# A nanobody against a PAS domain S-box protein

Target sequence: SDDAIVSKTLDGIITTWNLSAERLFGYSAAEAVGQPITILIPEDRLDEEPAIIARIKAGERVDHFETIRRRKDGTLIDIS

Starting nanobody (VHH): QLQLQESGPGLVKPSETLSLTCTVSGGYVDYSHFAWSWIRQPPGKGLEWIGHIEGSGNTNYNPSLKNRVTISVDTSKNQFSLKLSSVTAADTAVYYCARKIVGQPRYTSRGQGTLVTVSS

Computed backbone of the complex, before any changes:
Amino acid sequence: SDDAIVSKTLDGIITTWNLSAERLFGYSAAEAVGQPITILIPEDRLDEEPAIIARIKAGERVDHFETIRRRKDGTLIDIS
Amino acid sequence: QLQLQESGPGLVKPSETLSLTCTVSGGYVDYSHFAWSWIRQPPGKGLEWIGHIEGSGNTNYNPSLKNRVTISVDTSKNQFSLKLSSVTAADTAVYYCARKIVGQPRYTSRGQGTLVTVSS
């Protein structure tokens, strides 16, 4: 599969990072695994993750979420 | 949309405790990857880091000040606070609250600052 696979803990620490994720985001697995997801988040979107966590902790269901992420070189990409 | 606002007395007497609060709007003080910092700038001098508290509750203080500094969080009010005890004229400064990502040196946001004067 060509799909980028990125997973993280509820606290946002990256746990899986396949080769497609490396090509998409520019970080190797060695660079990304163990890092906070915030390395992929533009400064004006840093509060999206804690807001989502707060909603989940309040019992809300968070469906379909589209956002913008930042590659290692600083360029922006849309993801869902 | 994140806003940081310092509040507290602008005048504090020598030997007393300086107490400031930073109110955080549009953000979350208990997110573990953020650190909430106090920094200050005495007149005519550069910025001095006072300390920070991480969303996890961990504190780190400037060693030159650490016996006098307490930084705490009130998650119910989305605020964090500074207490600096036994102040002298040397503690006169503009005080700023600021946010950074844990483990990174750069502040992502900073308040406008509040002048605190220590004087009889």

The target is a PAS domain S-box protein from Pseudomonadota, and the sequence may represent just one of its domains. Residues are numbered sequentially along each chain, without an antibody numbering scheme.

The site on the target includes helical residues (Ile37, Thr38, Leu46, Asp47, Glu49, Pro50, Ala51, Ile53 and Ala54), strand residues (Gly12 and Ile13) and loop residues (Asp11, Pro36, Ile41 and Glu43). It therefore mixes nonpolar surface with acidic side chains.

Every structure here, like every gain, loss or neutral result, is a computational estimate rather than a measurement. Each variant is made from the baseline, meaning the best design so far, and compared with it. The starting nanobody has no reliable placement on the target, so its contacts cannot be assigned.

## The binder's CDR1 and CDR3 loops

Glutamine in place of Tyr28, in CDR1, comes out behind in the prediction. An aromatic ring gives way to a flexible amide, but neither design docks convincingly, so contacts cannot explain the difference. Tyr28 stays.

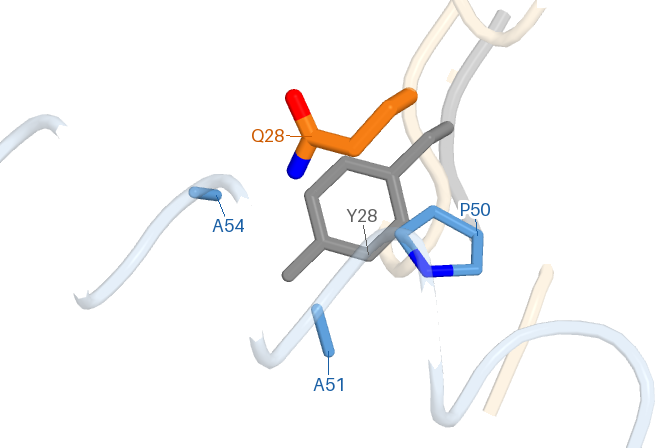
Glutamine (orange) in place of Tyr28 (gray), with target residues Pro50, Ala51 and Ala54 (blue). Here and below, any dashes link polar atoms that lie close in one sampled model; the text follows the consensus of the predictions, so the two can differ.

Threonine in place of Tyr28, together with asparagine in place of Arg106 in CDR3, is expected to hurt. The binder loses both a ring and a positive charge, and its placement remains uncertain. The two effects cannot be separated, and neither mutation is kept.

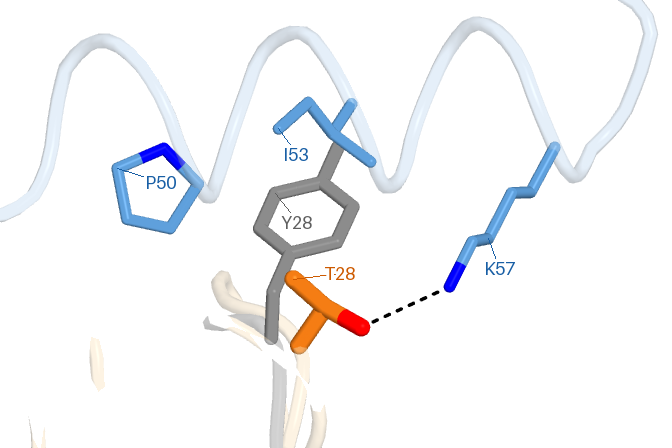
Threonine in place of Tyr28, with the old binder laid onto the new pose and target Pro50, Ile53 and Lys57 shown.

Leucine in place of Phe34, in CDR1, leaves the prediction essentially unchanged. Both side chains are hydrophobic, and neither gives a dependable pose here. The baseline retains phenylalanine.

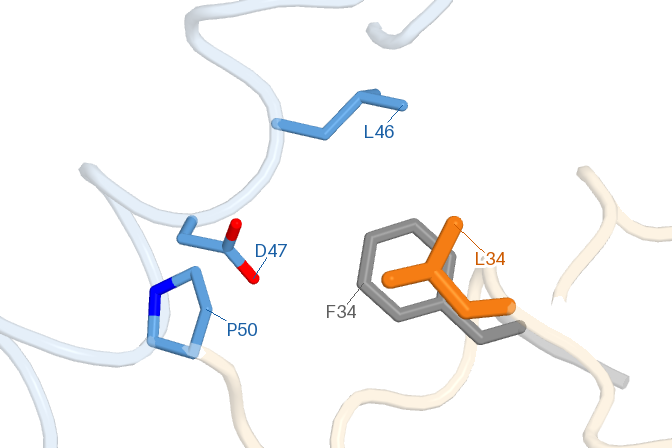
Leucine in place of Phe34, with target Leu46, Asp47 and Pro50.

With tyrosine in place of Ile101, in CDR3, the modelled interface deteriorates. A long ring with a hydroxyl may fit less readily than a compact aliphatic group, though there is no trustworthy geometry to check. Isoleucine remains.

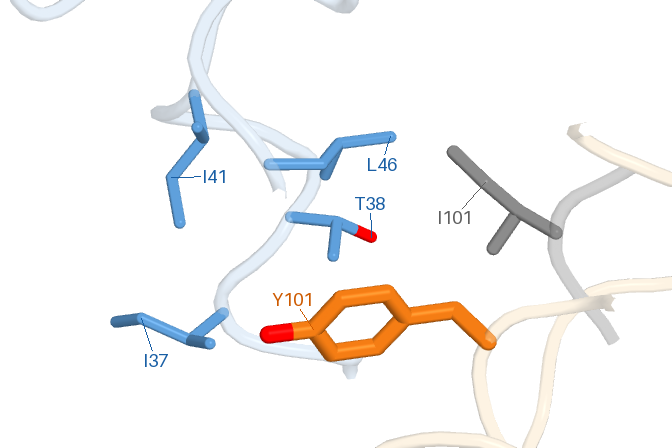
Tyrosine in place of Ile101, with target Ile37, Thr38, Ile41 and Leu46.

Leucine in place of Tyr28 is predicted to destabilize the complex and is set aside. The pose is still unresolved, but the result suggests that hydrophobicity alone does not replace what tyrosine offers.

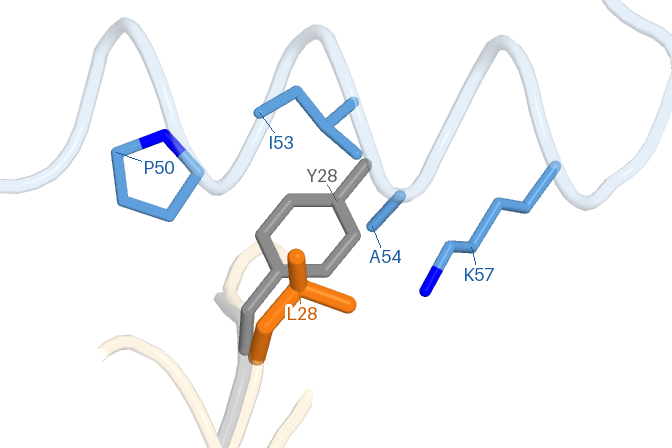
Leucine in place of Tyr28, with the old binder laid onto the new pose and target Pro50, Ile53, Ala54 and Lys57 shown.

Glutamine in place of Arg99, in CDR3, is expected to hurt, so arginine stays. Giving up a positive charge could be costly against an acidic site, although neither model is certain enough to identify a partner.

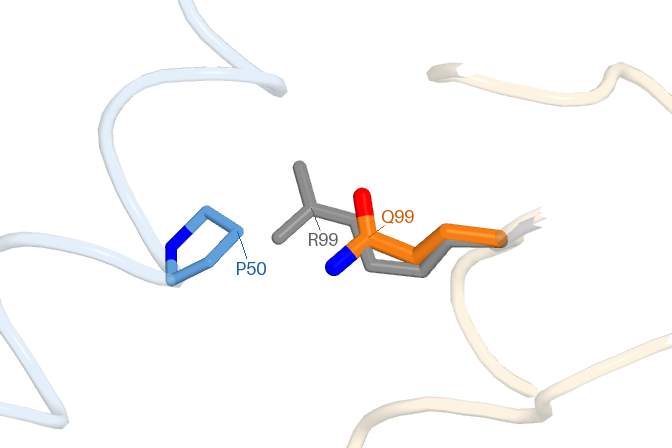
Glutamine in place of Arg99, with the old binder laid onto the new pose and target Pro50 shown.

## The CDR1 tyrosines

Isoleucine in place of Tyr31 comes out behind in the prediction and is dropped. The mutation exchanges a broad, flat ring for a shorter, branched side chain. Without a credible pose for either, lost packing area is only a possible explanation.

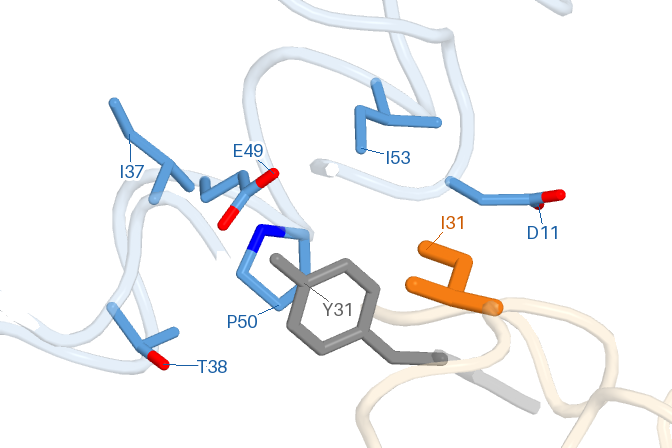
Isoleucine in place of Tyr31, with target Asp11, Ile37, Thr38, Glu49, Pro50 and Ile53.

With asparagine in place of Tyr28, the modelled interface deteriorates, and the starting design remains the baseline. Contacts again cannot be read. Since both amides and leucine fall short of tyrosine, this position may favor the size or flatness of a ring.

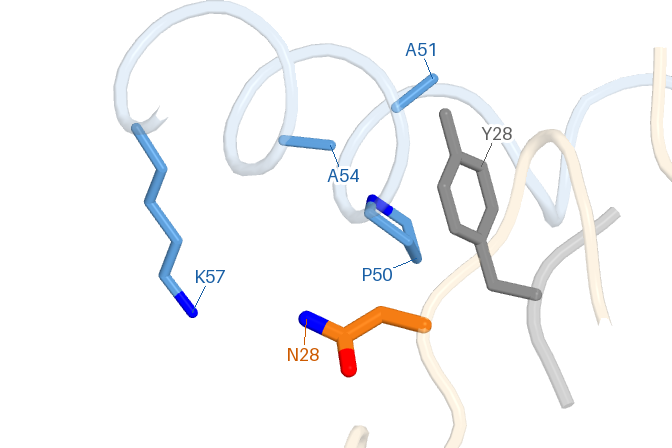
Asparagine in place of Tyr28, with target Pro50, Ala51, Ala54 and Lys57.

With tryptophan in place of Tyr31, the modelled interface improves. The previously unsettled binder now takes a defined position, with Trp31 lying against target Ile37, Thr38, Glu49 and Pro50. The larger indole probably spans these helical residues better than tyrosine, covering nonpolar side chains and the carbon portions of polar ones. A need for broad surface would also account for the isoleucine result. This variant becomes the baseline.

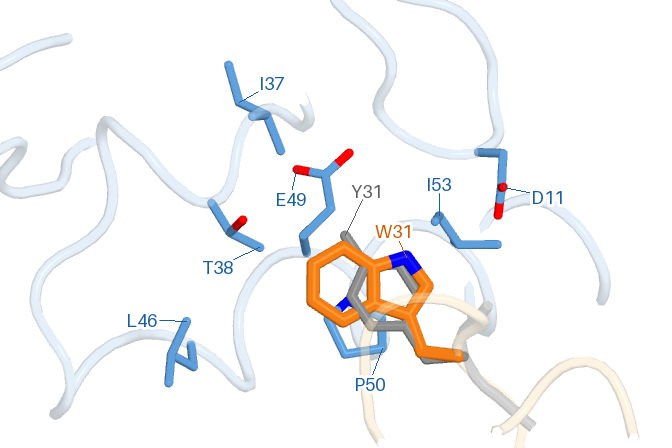
Tryptophan in place of Tyr31, with target Asp11, Ile37, Thr38, Leu46, Glu49, Pro50 and Ile53.

## Around the target's acidic residues

Lysine in place of Arg106 makes little difference to the prediction. Arginine forms a salt bridge with target Glu43, whereas lysine finds no consistent partner, and binder Thr108 also loses its contact with Glu43. These interactions may contribute little, as is common for ion pairs exposed to water. The baseline keeps Arg106.

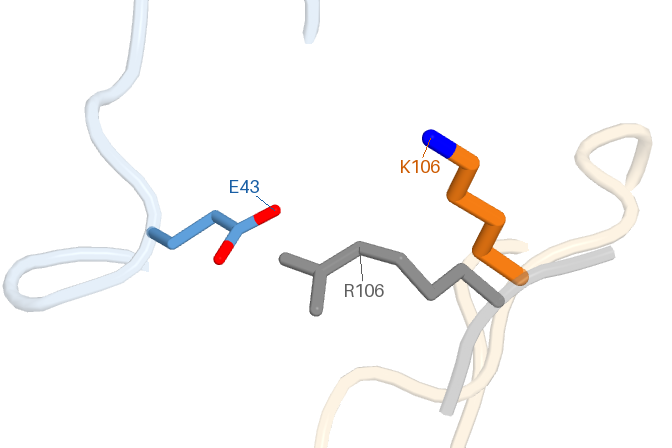
Lysine in place of Arg106, with target Glu43.

Glycine in place of His33, in CDR1, is predicted to destabilize the complex. Histidine hydrogen-bonds to the backbone of target Asp11 and rests against Pro36, while the glycine variant can no longer be placed reliably. Removing the side chain sacrifices those contacts and may also loosen the loop. The mutation is not kept.

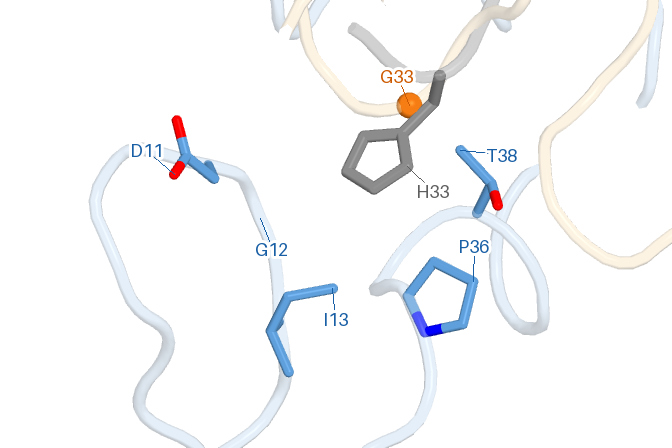
Glycine in place of His33, with target Asp11, Gly12, Ile13, Pro36 and Thr38.

Asparagine in place of Arg99 comes out far behind in the prediction and is discarded. In the baseline, Arg99 makes a salt bridge with target Asp47; with asparagine, the whole pose becomes uncertain. Together with the earlier glutamine variant, this suggests that a neutral amide lacks the charge or reach needed here.

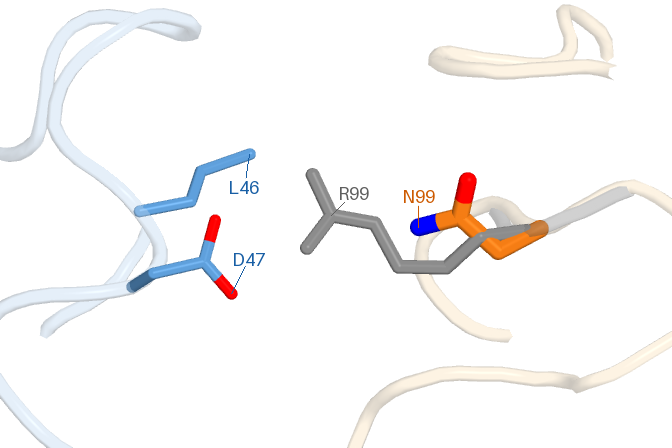
Asparagine in place of Arg99, with the variant laid onto the earlier pose and target Leu46 and Asp47 shown.

Leucine in place of Ser32, in CDR1, is expected to hurt considerably. Serine hydrogen-bonds to target Asp11, and the leucine variant has no dependable docking arrangement. Leucine's side chain cannot form hydrogen bonds, and its bulk may crowd a close approach to the target loop. Ser32 stays.

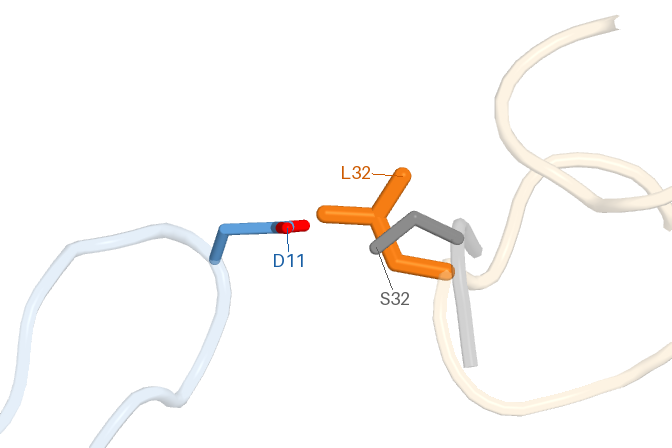
Leucine in place of Ser32, with the variant laid onto the earlier pose and target Asp11 shown.

Asparagine in place of Thr108, in CDR3, comes out about level in the prediction. Either side chain sits against target Glu43, so these small polar residues appear interchangeable here. The baseline is unchanged.

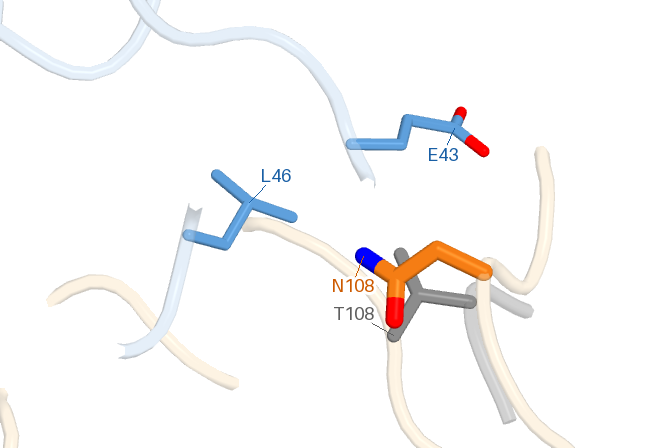
Asparagine in place of Thr108, with target Glu43 and Leu46.

## CDR1 positions 30 to 34

Leucine in place of Phe34, now alongside Trp31, is predicted to stabilize the complex. Leucine touches target Leu46 as phenylalanine does, but binder Trp31 and Arg99 now reach Leu46 too. The smaller side chain may let its neighbors close in. The same mutation is neutral in the starting design, which suggests that its benefit depends on the pose seen with Trp31. Leu34 joins the baseline.

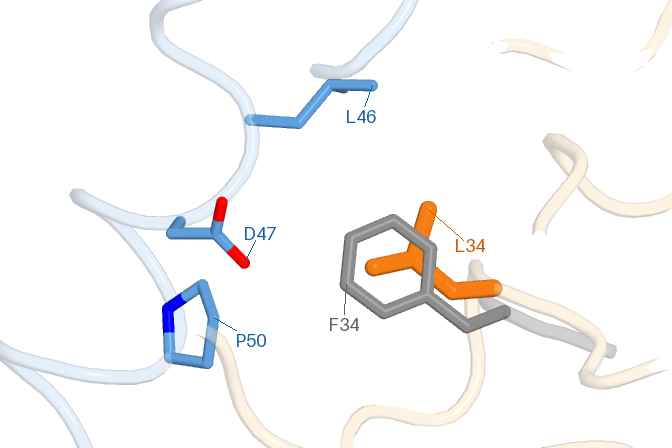
Leucine in place of Phe34, with target Leu46, Asp47 and Pro50.

With phenylalanine in place of Asp30 and leucine in place of His33, both in CDR1, the modelled interface improves greatly. Asp30 has no persistent contact, whereas Phe30 lies across target Pro50, Ile53 and Ala54, a nonpolar helical patch well suited to an aromatic ring. Leu33 keeps histidine's contacts with target Pro36 and Thr38 and adds Gly12, but gives up both packing and hydrogen bonding with Asp11. Binder Ser32 gains a hydrogen bond to the Asp11 backbone, perhaps compensating.

Greater hydrophobic burial is a plausible explanation, and removing a negative charge near an acidic site may contribute. Neither mutation is tested alone, so the credit belongs to the pair, and both are carried forward.

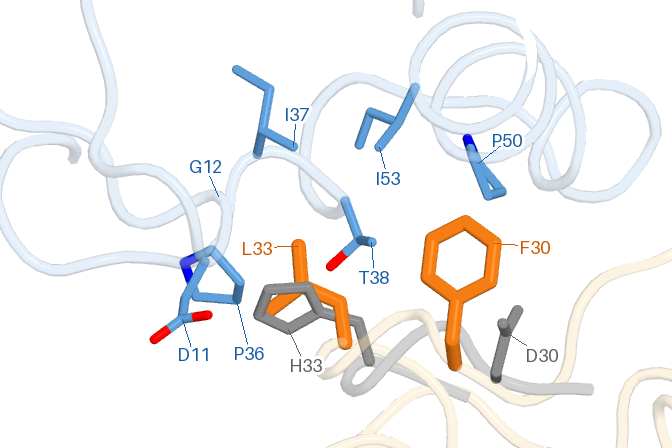
Leucine in place of His33 and phenylalanine in place of Asp30, with target Asp11, Gly12, Pro36, Ile37, Thr38, Pro50 and Ile53.

## The interface as a whole

Best design overall: QLQLQESGPGLVKPSETLSLTCTVSGGYVFWSLLAWSWIRQPPGKGLEWIGHIEGSGNTNYNPSLKNRVTISVDTSKNQFSLKLSSVTAADTAVYYCARKIVGQPRYTSRGQGTLVTVSS

This design differs from the start by Phe30, Trp31, Leu33 and Leu34, all in CDR1. It comes out far ahead of the starting nanobody in the prediction, although confidence in its modelled interface is only moderate.

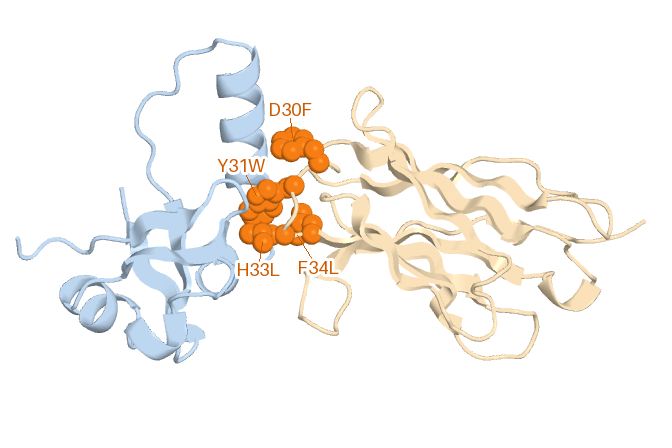
The whole final complex, with the target in pale blue, the binder in pale orange and the side chains that differ from the start as orange spheres.

Against this target, the predictions favor an aromatic-rich CDR1 spread over the helical surface. In the final model, binder Trp31 covers target Thr38, Leu46, Glu49 and Pro50. Binder Tyr28 meets target Pro50, Ala51 and Ala54, while Phe30 extends the coverage to target Ile53. Aliphatic binder residues complete the packing, with Leu33 against target Gly12, Pro36 and Thr38, and both Leu34 and Ile101 against target Leu46. The support for Phe30 and Leu33 applies to them jointly.

Among the binder's polar residues, the predictions favor a small hydrogen-bonding serine at position 32, beside target Asp11, and a long, positive arginine at 99, paired with target Asp47. Positions 106 and 108, near target Glu43, tolerate the conservative mutations tried.

The binder changes that the predictions argue against are replacing the rings at 28 or 31 with nonaromatic side chains, adding hydrophobic bulk at 32, removing the side chain at 33, neutralizing 99, and putting tyrosine at 101.